Substitutions in a minibinder against a bacterial hydrogenase maturation protease

Target, hydrogenase maturation protease: MVVIGLGSPFLKDDAVGPRVVRELARRGRTGARLVESHAGGLLLLEELTGERQAVIVDALIDRARRPGELVFSGIAEATHNAACSHDCTLAEALALGRALGLELPGDDAIRVLGVVAADVASFGEELTPEVAAALPAACALVENCLDPGLTLGTLEGA

Starting minibinder, 64 residues: MRRIILYEERYREIYIKLIRDDDGLYLRVEINGKKPQIMRFKSDDPEERIEVTKRLVDLVKRYN

Predicted structure:
Amino acid sequence: MVVIGLGSPFLKDDAVGPRVVRELARRGRTGARLVESHAGGLLLLEELTGERQAVIVDALIDRARRPGELVFSGIAEATHNAACSHDCTLAEALALGRALGLELPGDDAIRVLGVVAADVASFGEELTPEVAAALPAACALVENCLDPGLTLGTLEGA
Amino acid sequence: MRRIILYEERYREIYIKLIRDDDGLYLRVEINGKKPQIMRFKSDDPEERIEVTKRLVDLVKRYN
């Protein structure tokens, strides 16, 4: 089981994926392998090969949502780095990897956590305040996703 | 239109080529008995794409 934080550490909120991974490592509450990756596409196959489950954390560009909002999806959804501006999409990479005989998680064993970003284009190492404030909730969601006794989308008890 | 093979590798039943044409860079993957797969890249950096392709080939060799 792997958690992959996608994004550049130098483009403000584009670092949110790596920052979640670093925070999970500091908390020490998961048994998952924790990985920072600066590029999506084919390079993700190296981290996914041999894994049964994965959570990918990435920035999400969505002007209809508030910065710091958390969105879970499957691999077909277009988060900032999983849609890849210079490489293939995550779905295309997985399809190619399977055709090449790589042992990859099934599509339903990969979850993508999108963190709605305010700024992924400015040079800077700091998250915007809204996205930084979302880090604890993002970590909690990832931890719950990895808990074998819980599933995402479980009734909230209301 | 000219097509230039920048990198190619054969491994067992797999033939992977990184190709440049007038529209940019793409992979062509041929696996015996299957339709060829084409993956077009948005990147136009040939050295970077050669490195990524070599890493993919190395991965396939390690896990096959």

The site on the target combined a leucine-rich helical surface (Leu42, Leu43, Leu45, Leu96 and Leu100, along with Glu46) and a loop carrying His86, Asp87 and Cys88. The binder met the leucines with its helix and strands, and laid its own loop, Phe41 to Ser43, against the target's loop. Below, target residues are identified as such, and all others belong to the binder.

Every structure and binding outcome here was computed, not measured. Each variant was made from, and compared with, the best design up to that point, called the template.

By the model's reckoning, the F41R, S43N and L59W variant was a far weaker binder than the template. Phe41 had rested on target Leu42 and Asp87, Ser43 had made a backbone hydrogen bond with target His86, and Leu59 had fitted against target Leu45, Glu46, Thr49 and Leu102. The variant could not be placed reliably. A charge beside a leucine or an oversized ring on the helix may have been responsible, but neither was isolated.

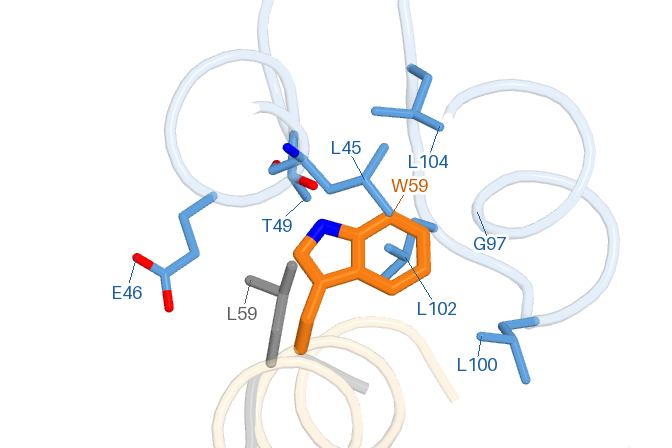
L59W laid onto the template's pose near target Leu45, Glu46, Thr49 and Leu102, with the old side chain gray, the new one orange and target residues blue. These views use one predicted model apiece and draw its polar contacts as dashes; the discussion ignores those that don't recur across predictions.

The binder with Q37D, R49Q, L59M and N64Y was expected to bind far less avidly than the template. Gln37 had only grazed the target, but Arg49 had formed a salt bridge with target Asp87, Leu59 had sat among target leucines, and Asn64 had hydrogen-bonded to the backbone of target Leu100. No dependable complex emerged to show which change mattered.

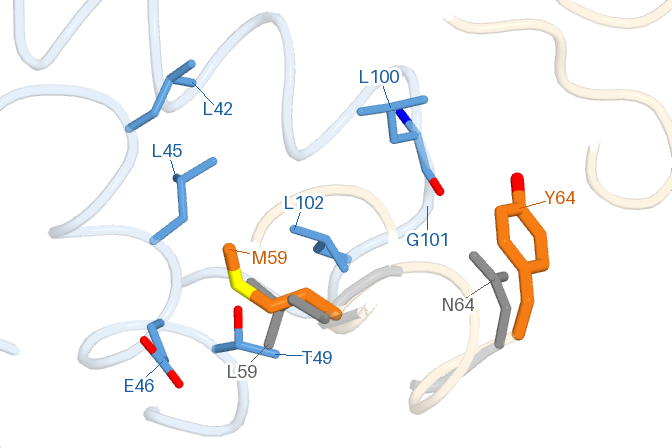
L59M and N64Y, with target Leu45, Glu46, Leu100 and Leu102.

The Y63H variant was scored against the template, and its predicted binding was judged better. At the end of the helix, histidine leaned on target Thr49 just as tyrosine had. The smaller polar ring may have suited this edge of the site, although the contacts did not explain the gain. This variant became the template.

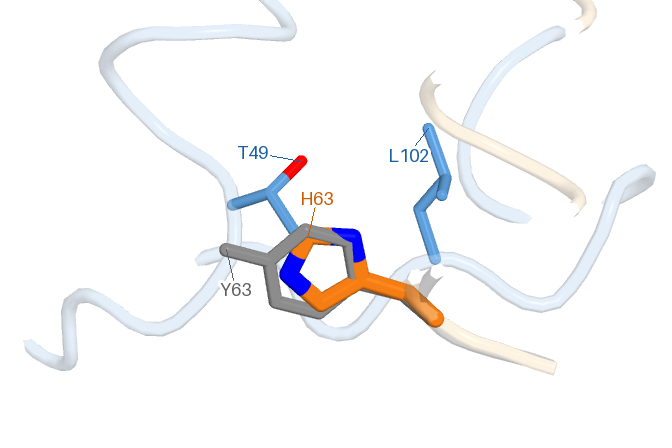
Y63H beside target Thr49 and Leu102.

After K42R, E48R and N64V, the binder was predicted to bind tighter. Arg42 kept lysine's contacts with target Ser85 and His86 and added a backbone hydrogen bond with target Asp87. Arg48 brushed target Ala39 and Leu43, whereas glutamate had had no lasting partner. At the C-terminus, Val64 traded the hydrogen bond to target Leu100 for packing against target Gly101 and Leu102, plausibly extending the nonpolar interface. Credit could not be divided, and all three substitutions entered the template.

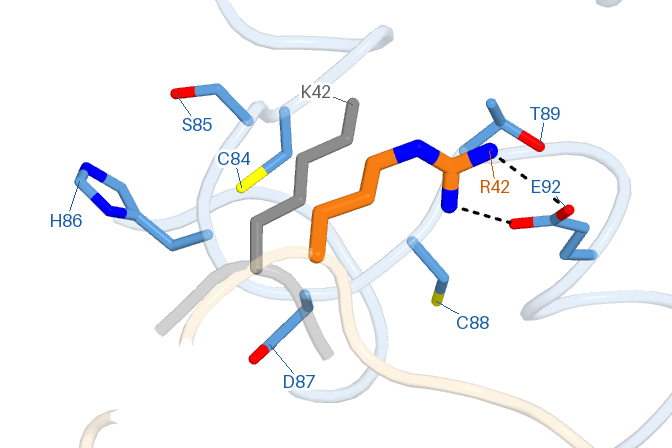
K42R beside target Ser85, His86 and Asp87.

On the prediction, I'd call I31M with F41H and S43L a loser for binding the target. On its strand, Met31 still reached target Ala99 but no longer target Leu100. His41 hydrogen-bonded to the backbone of target Asp87 but gave up phenylalanine's contact with target Leu42. The binder's Leu43 stayed against target His86 without serine's backbone hydrogen bond, and Arg42 lost its own to target Asp87. The new polar bond apparently did not repay the lost packing and loop pairing.

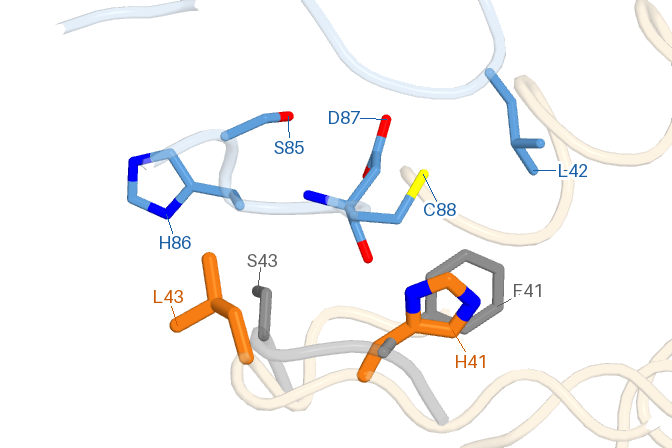
F41H and S43L, with target Leu42, His86 and Asp87.

Bearing the R49I substitution, the binder bound with essentially unchanged strength in the model. Isoleucine replaced the salt bridge to target Asp87 with simple packing, while farther along the helix Leu56 picked up target Leu42 and Val60 picked up target Leu102. Either the salt bridge contributed little or the new packing offset its loss. The template kept Arg49.

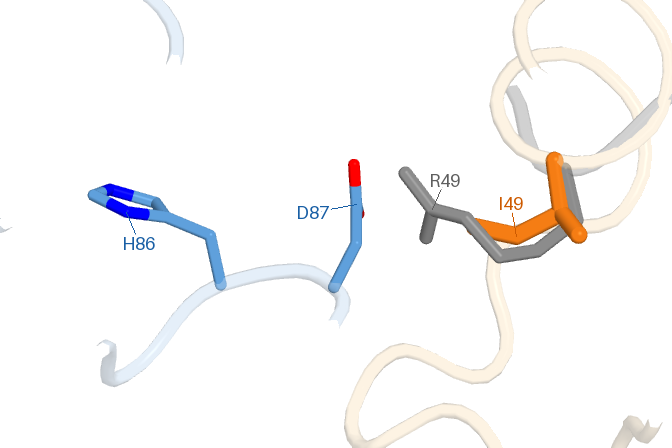
R49I near target His86 and Asp87.

The model rated the H63P variant a weaker binder than the template. Proline let go of target Thr49, and although Leu59 took up that contact, Val64 came away from target Gly101 and Leu102. Proline lacks the backbone NH that a helix uses, so it probably distorted the helix end and displaced its neighbour.

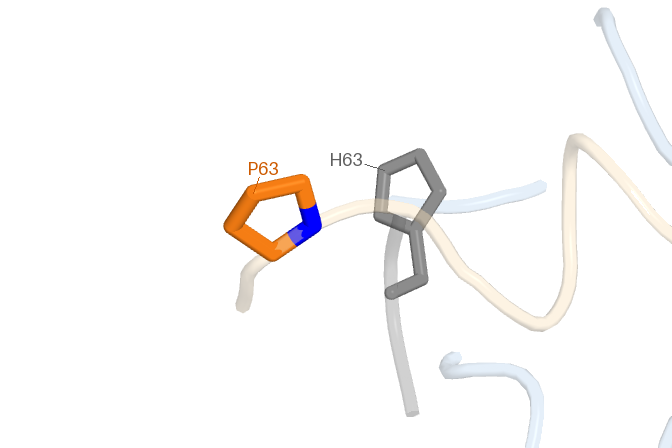
H63P, with the template laid onto the variant's pose and no target residue near enough to draw.

With R42K, R55I, L56A and V60S, the binder was expected to bind much less avidly, and it had no trustworthy position on the target. In the template, Arg42 had paired with the target loop, Arg55 had covered target Leu43 and formed a salt bridge with target Glu46, and Leu56 and Val60 had both pressed on target Leu100. Stripping charge and nonpolar bulk from the helix seemed a likelier cause than the conservative loop substitution.

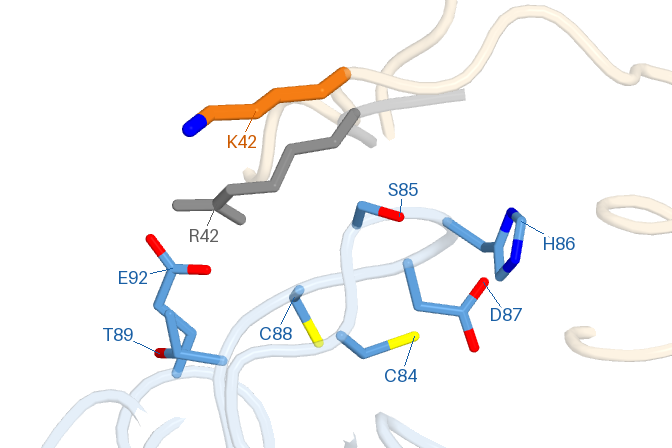
R42K laid onto the template's pose beside target Ser85, His86 and Asp87.

Scored against the template, the R20K, K35P, R48E and R49Q variant was judged about equivalent in predicted binding. Positions 20 and 35 had no persistent contact before or after. Position 48 shifted its glancing contact from target Ala39 and Leu43 to target His86, and Gln49 only skimmed target Asp87. This again suggested that the Arg49 salt bridge was dispensable. None of the substitutions was kept.

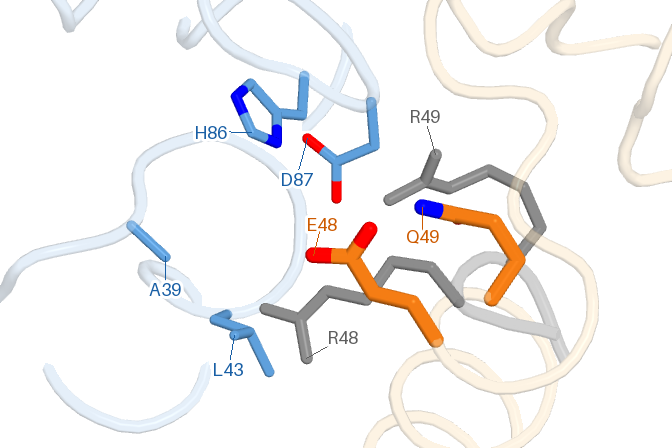
R49Q and R48E, with target Ala39, Leu43, His86 and Asp87.

After I14M, M39K, L56V and H63S, the binder was predicted to bind far more loosely, and its placement was uncertain. Ile14 and Leu56 had both met target Leu100, Met39 had lain against target Leu42, Cys88 and Leu96, and His63 had touched target Thr49. Putting a charged lysine in the nonpolar patch around Met39 was a plausible cause, though the other substitutions may have contributed.

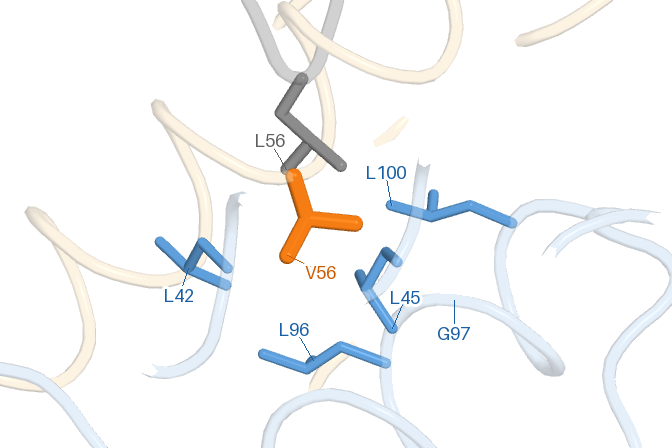
L56V near target Leu42, Leu45, Leu96 and Leu100.

I'd call R42K alone about neutral for predicted binding. Lys42 no longer packed against target Ser85 and His86, but it paired backbone to backbone with target His86 and Asp87 and hydrogen-bonded to the backbone of target Ala83. Either long, basic residue seemed to serve, which pointed to the helix substitutions as the trouble when R42K had come with them. Arg42 stayed.

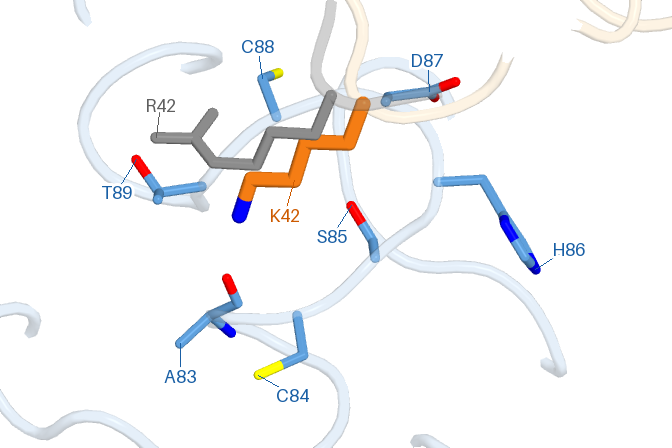
R42K beside target Ala83, Ser85, His86 and Asp87.

Bearing K35E, E47A, R49Q and E51F, the binder was computed to bind the target more strongly. Positions 35 and 47 remained out of regular contact. Gln49 gave up the salt bridge and only brushed target His86 and Asp87, while Phe51 reached lightly from the helix to target Leu43, where glutamate had made no lasting contact. A nonpolar ring may have suited that leucine better than a charge, but such faint contacts did not settle the cause. All four substitutions entered the template.

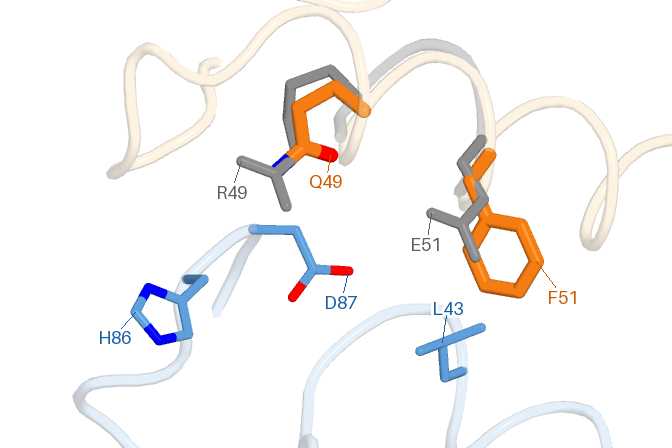
R49Q and E51F, with target Leu43, His86 and Asp87.

By the model's reckoning, the F41R, L59Q and V60M variant was a far weaker binder than the template, and it yielded no reliable complex. Phe41 had covered target Leu42 and Asp87, Leu59 target Leu45, Glu46 and Leu102, and Val60 target Leu100. Arginine and glutamine were probably poor partners for these leucines, and the longer methionine may not have fitted.

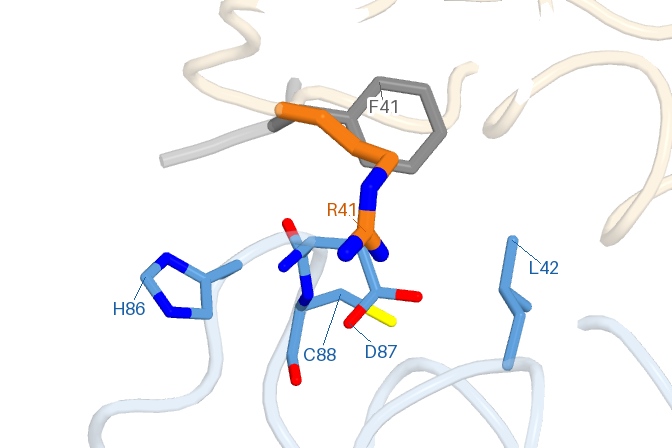
F41R laid onto the template's pose near target Leu42, His86, Asp87 and Cys88.

The binder with I16V, F41H, F51I and L56A was expected to bind far less avidly than the template. On its strand, Val16 grazed target Leu100 as isoleucine had. His41, however, lost target Leu42 and scarcely reached target Asp87, Ile51 left target Leu43, and Ala56 fell short of target Leu100. A new salt bridge from Arg62 to target Glu46 apparently could not make up for the missing nonpolar packing.

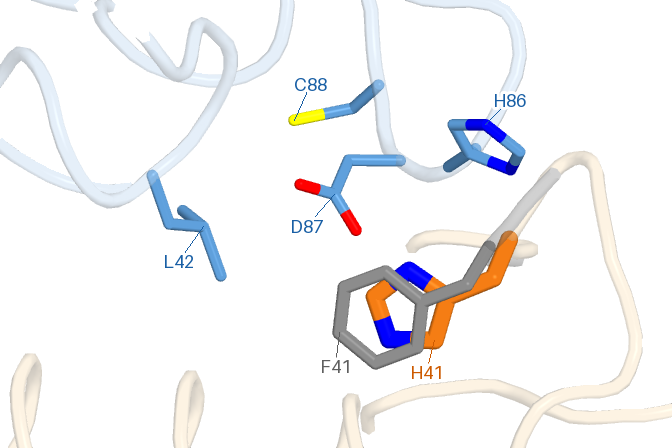
F41H near target Leu42, His86, Asp87 and Cys88.

The I16V, R42I, R48Y and R55F variant was scored against the template, and its predicted binding was judged far worse. Val16 lost its faint contact with target Leu100. Ile42 packed against target Asp87 and Cys88 and kept the backbone hydrogen bond to the former, but lost the one to target His86, on which Tyr48 also had a looser hold than arginine. Phe55 still covered target Leu43 and Glu46 but could form no salt bridge, although Arg62 supplied one. Reduced loop pairing and the loss of Arg55 were both plausible causes.

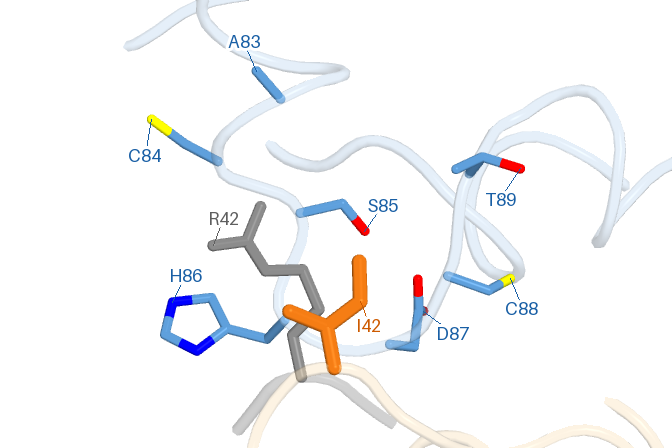
R42I beside target His86, Asp87 and Cys88.

After I4T, the binder was predicted to bind much as before. Neither residue at this first-strand position had a persistent target contact, which probably explained the tolerance. Arg42 gained a contact with target Cys88 to no evident benefit, and the template kept Ile4.

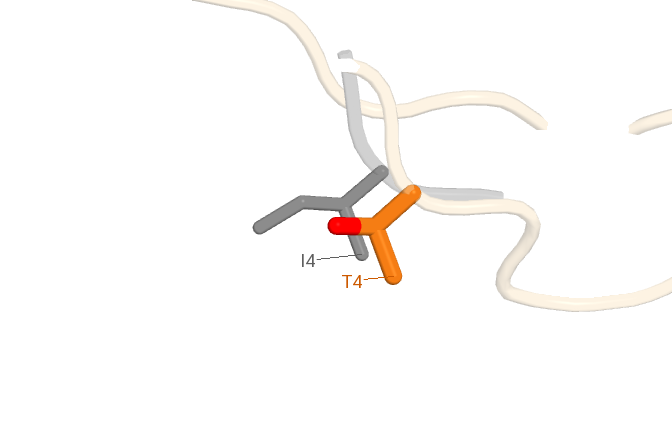
I4T, with no target residue near enough to draw.

Going by the model, I'd call M39V about neutral for binding the target. The shorter valine still reached target Cys88 and Leu96 from its strand but lost target Leu42 and Glu92. Nonpolar character seemed to matter more here than length. The template kept Met39.

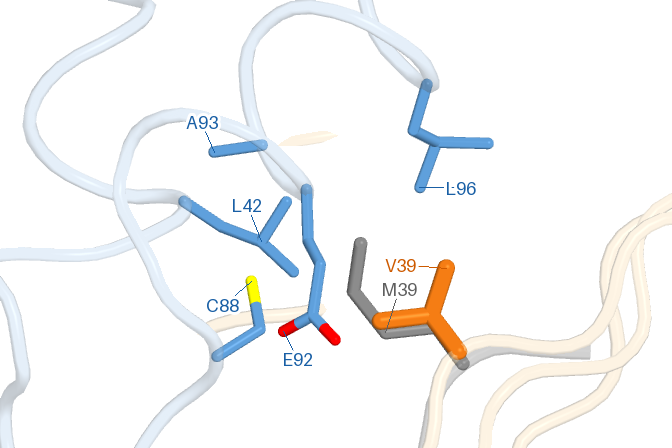
M39V near target Leu42, Cys88, Glu92 and Leu96.

The best design overall carried K35E, K42R, E47A, E48R, R49Q, E51F, Y63H and N64V. It was predicted to bind far better than the starting minibinder, with a confidently modelled interface.

Final design: MRRIILYEERYREIYIKLIRDDDGLYLRVEINGKEPQIMRFRSDDPARQIFVTKRLVDLVKRHV

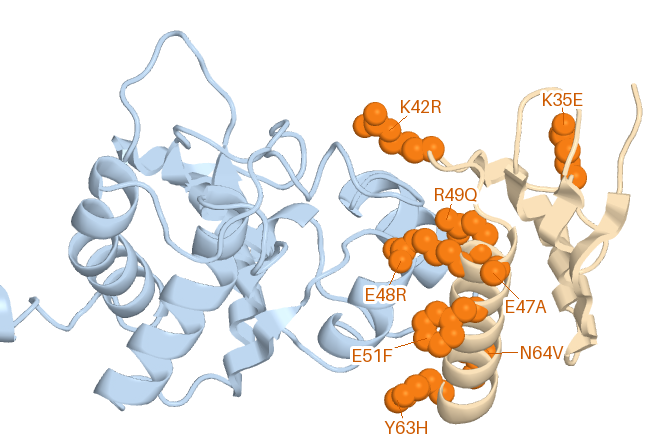
The whole final complex, with the target pale blue, the binder pale orange and the side chains that differ from the start as orange spheres.

The predictions favored a continuous nonpolar face against the target's leucines: Val52, Leu56, Leu59 and Val60 on the helix, Ile14, Val29, Ile31 and methionine or valine at 39 on the strands, and Phe41 over target Leu42. They also favored backbone pairing with target His86 and Asp87, through arginine or lysine at 42 and serine at 43, and a basic Arg55 facing target Glu46. Histidine at 63 was the only gain isolated by a single substitution, while Phe51 and Val64 arrived in groups. Position 49 did not appear to need its salt bridge. The changes to avoid were proline at 63 and, judging from combined substitutions, charged or polar residues at 39, 41, 59 or 60, smaller side chains at 56, nonpolar replacements for Arg55, and anything that loosened the pairing between the two loops.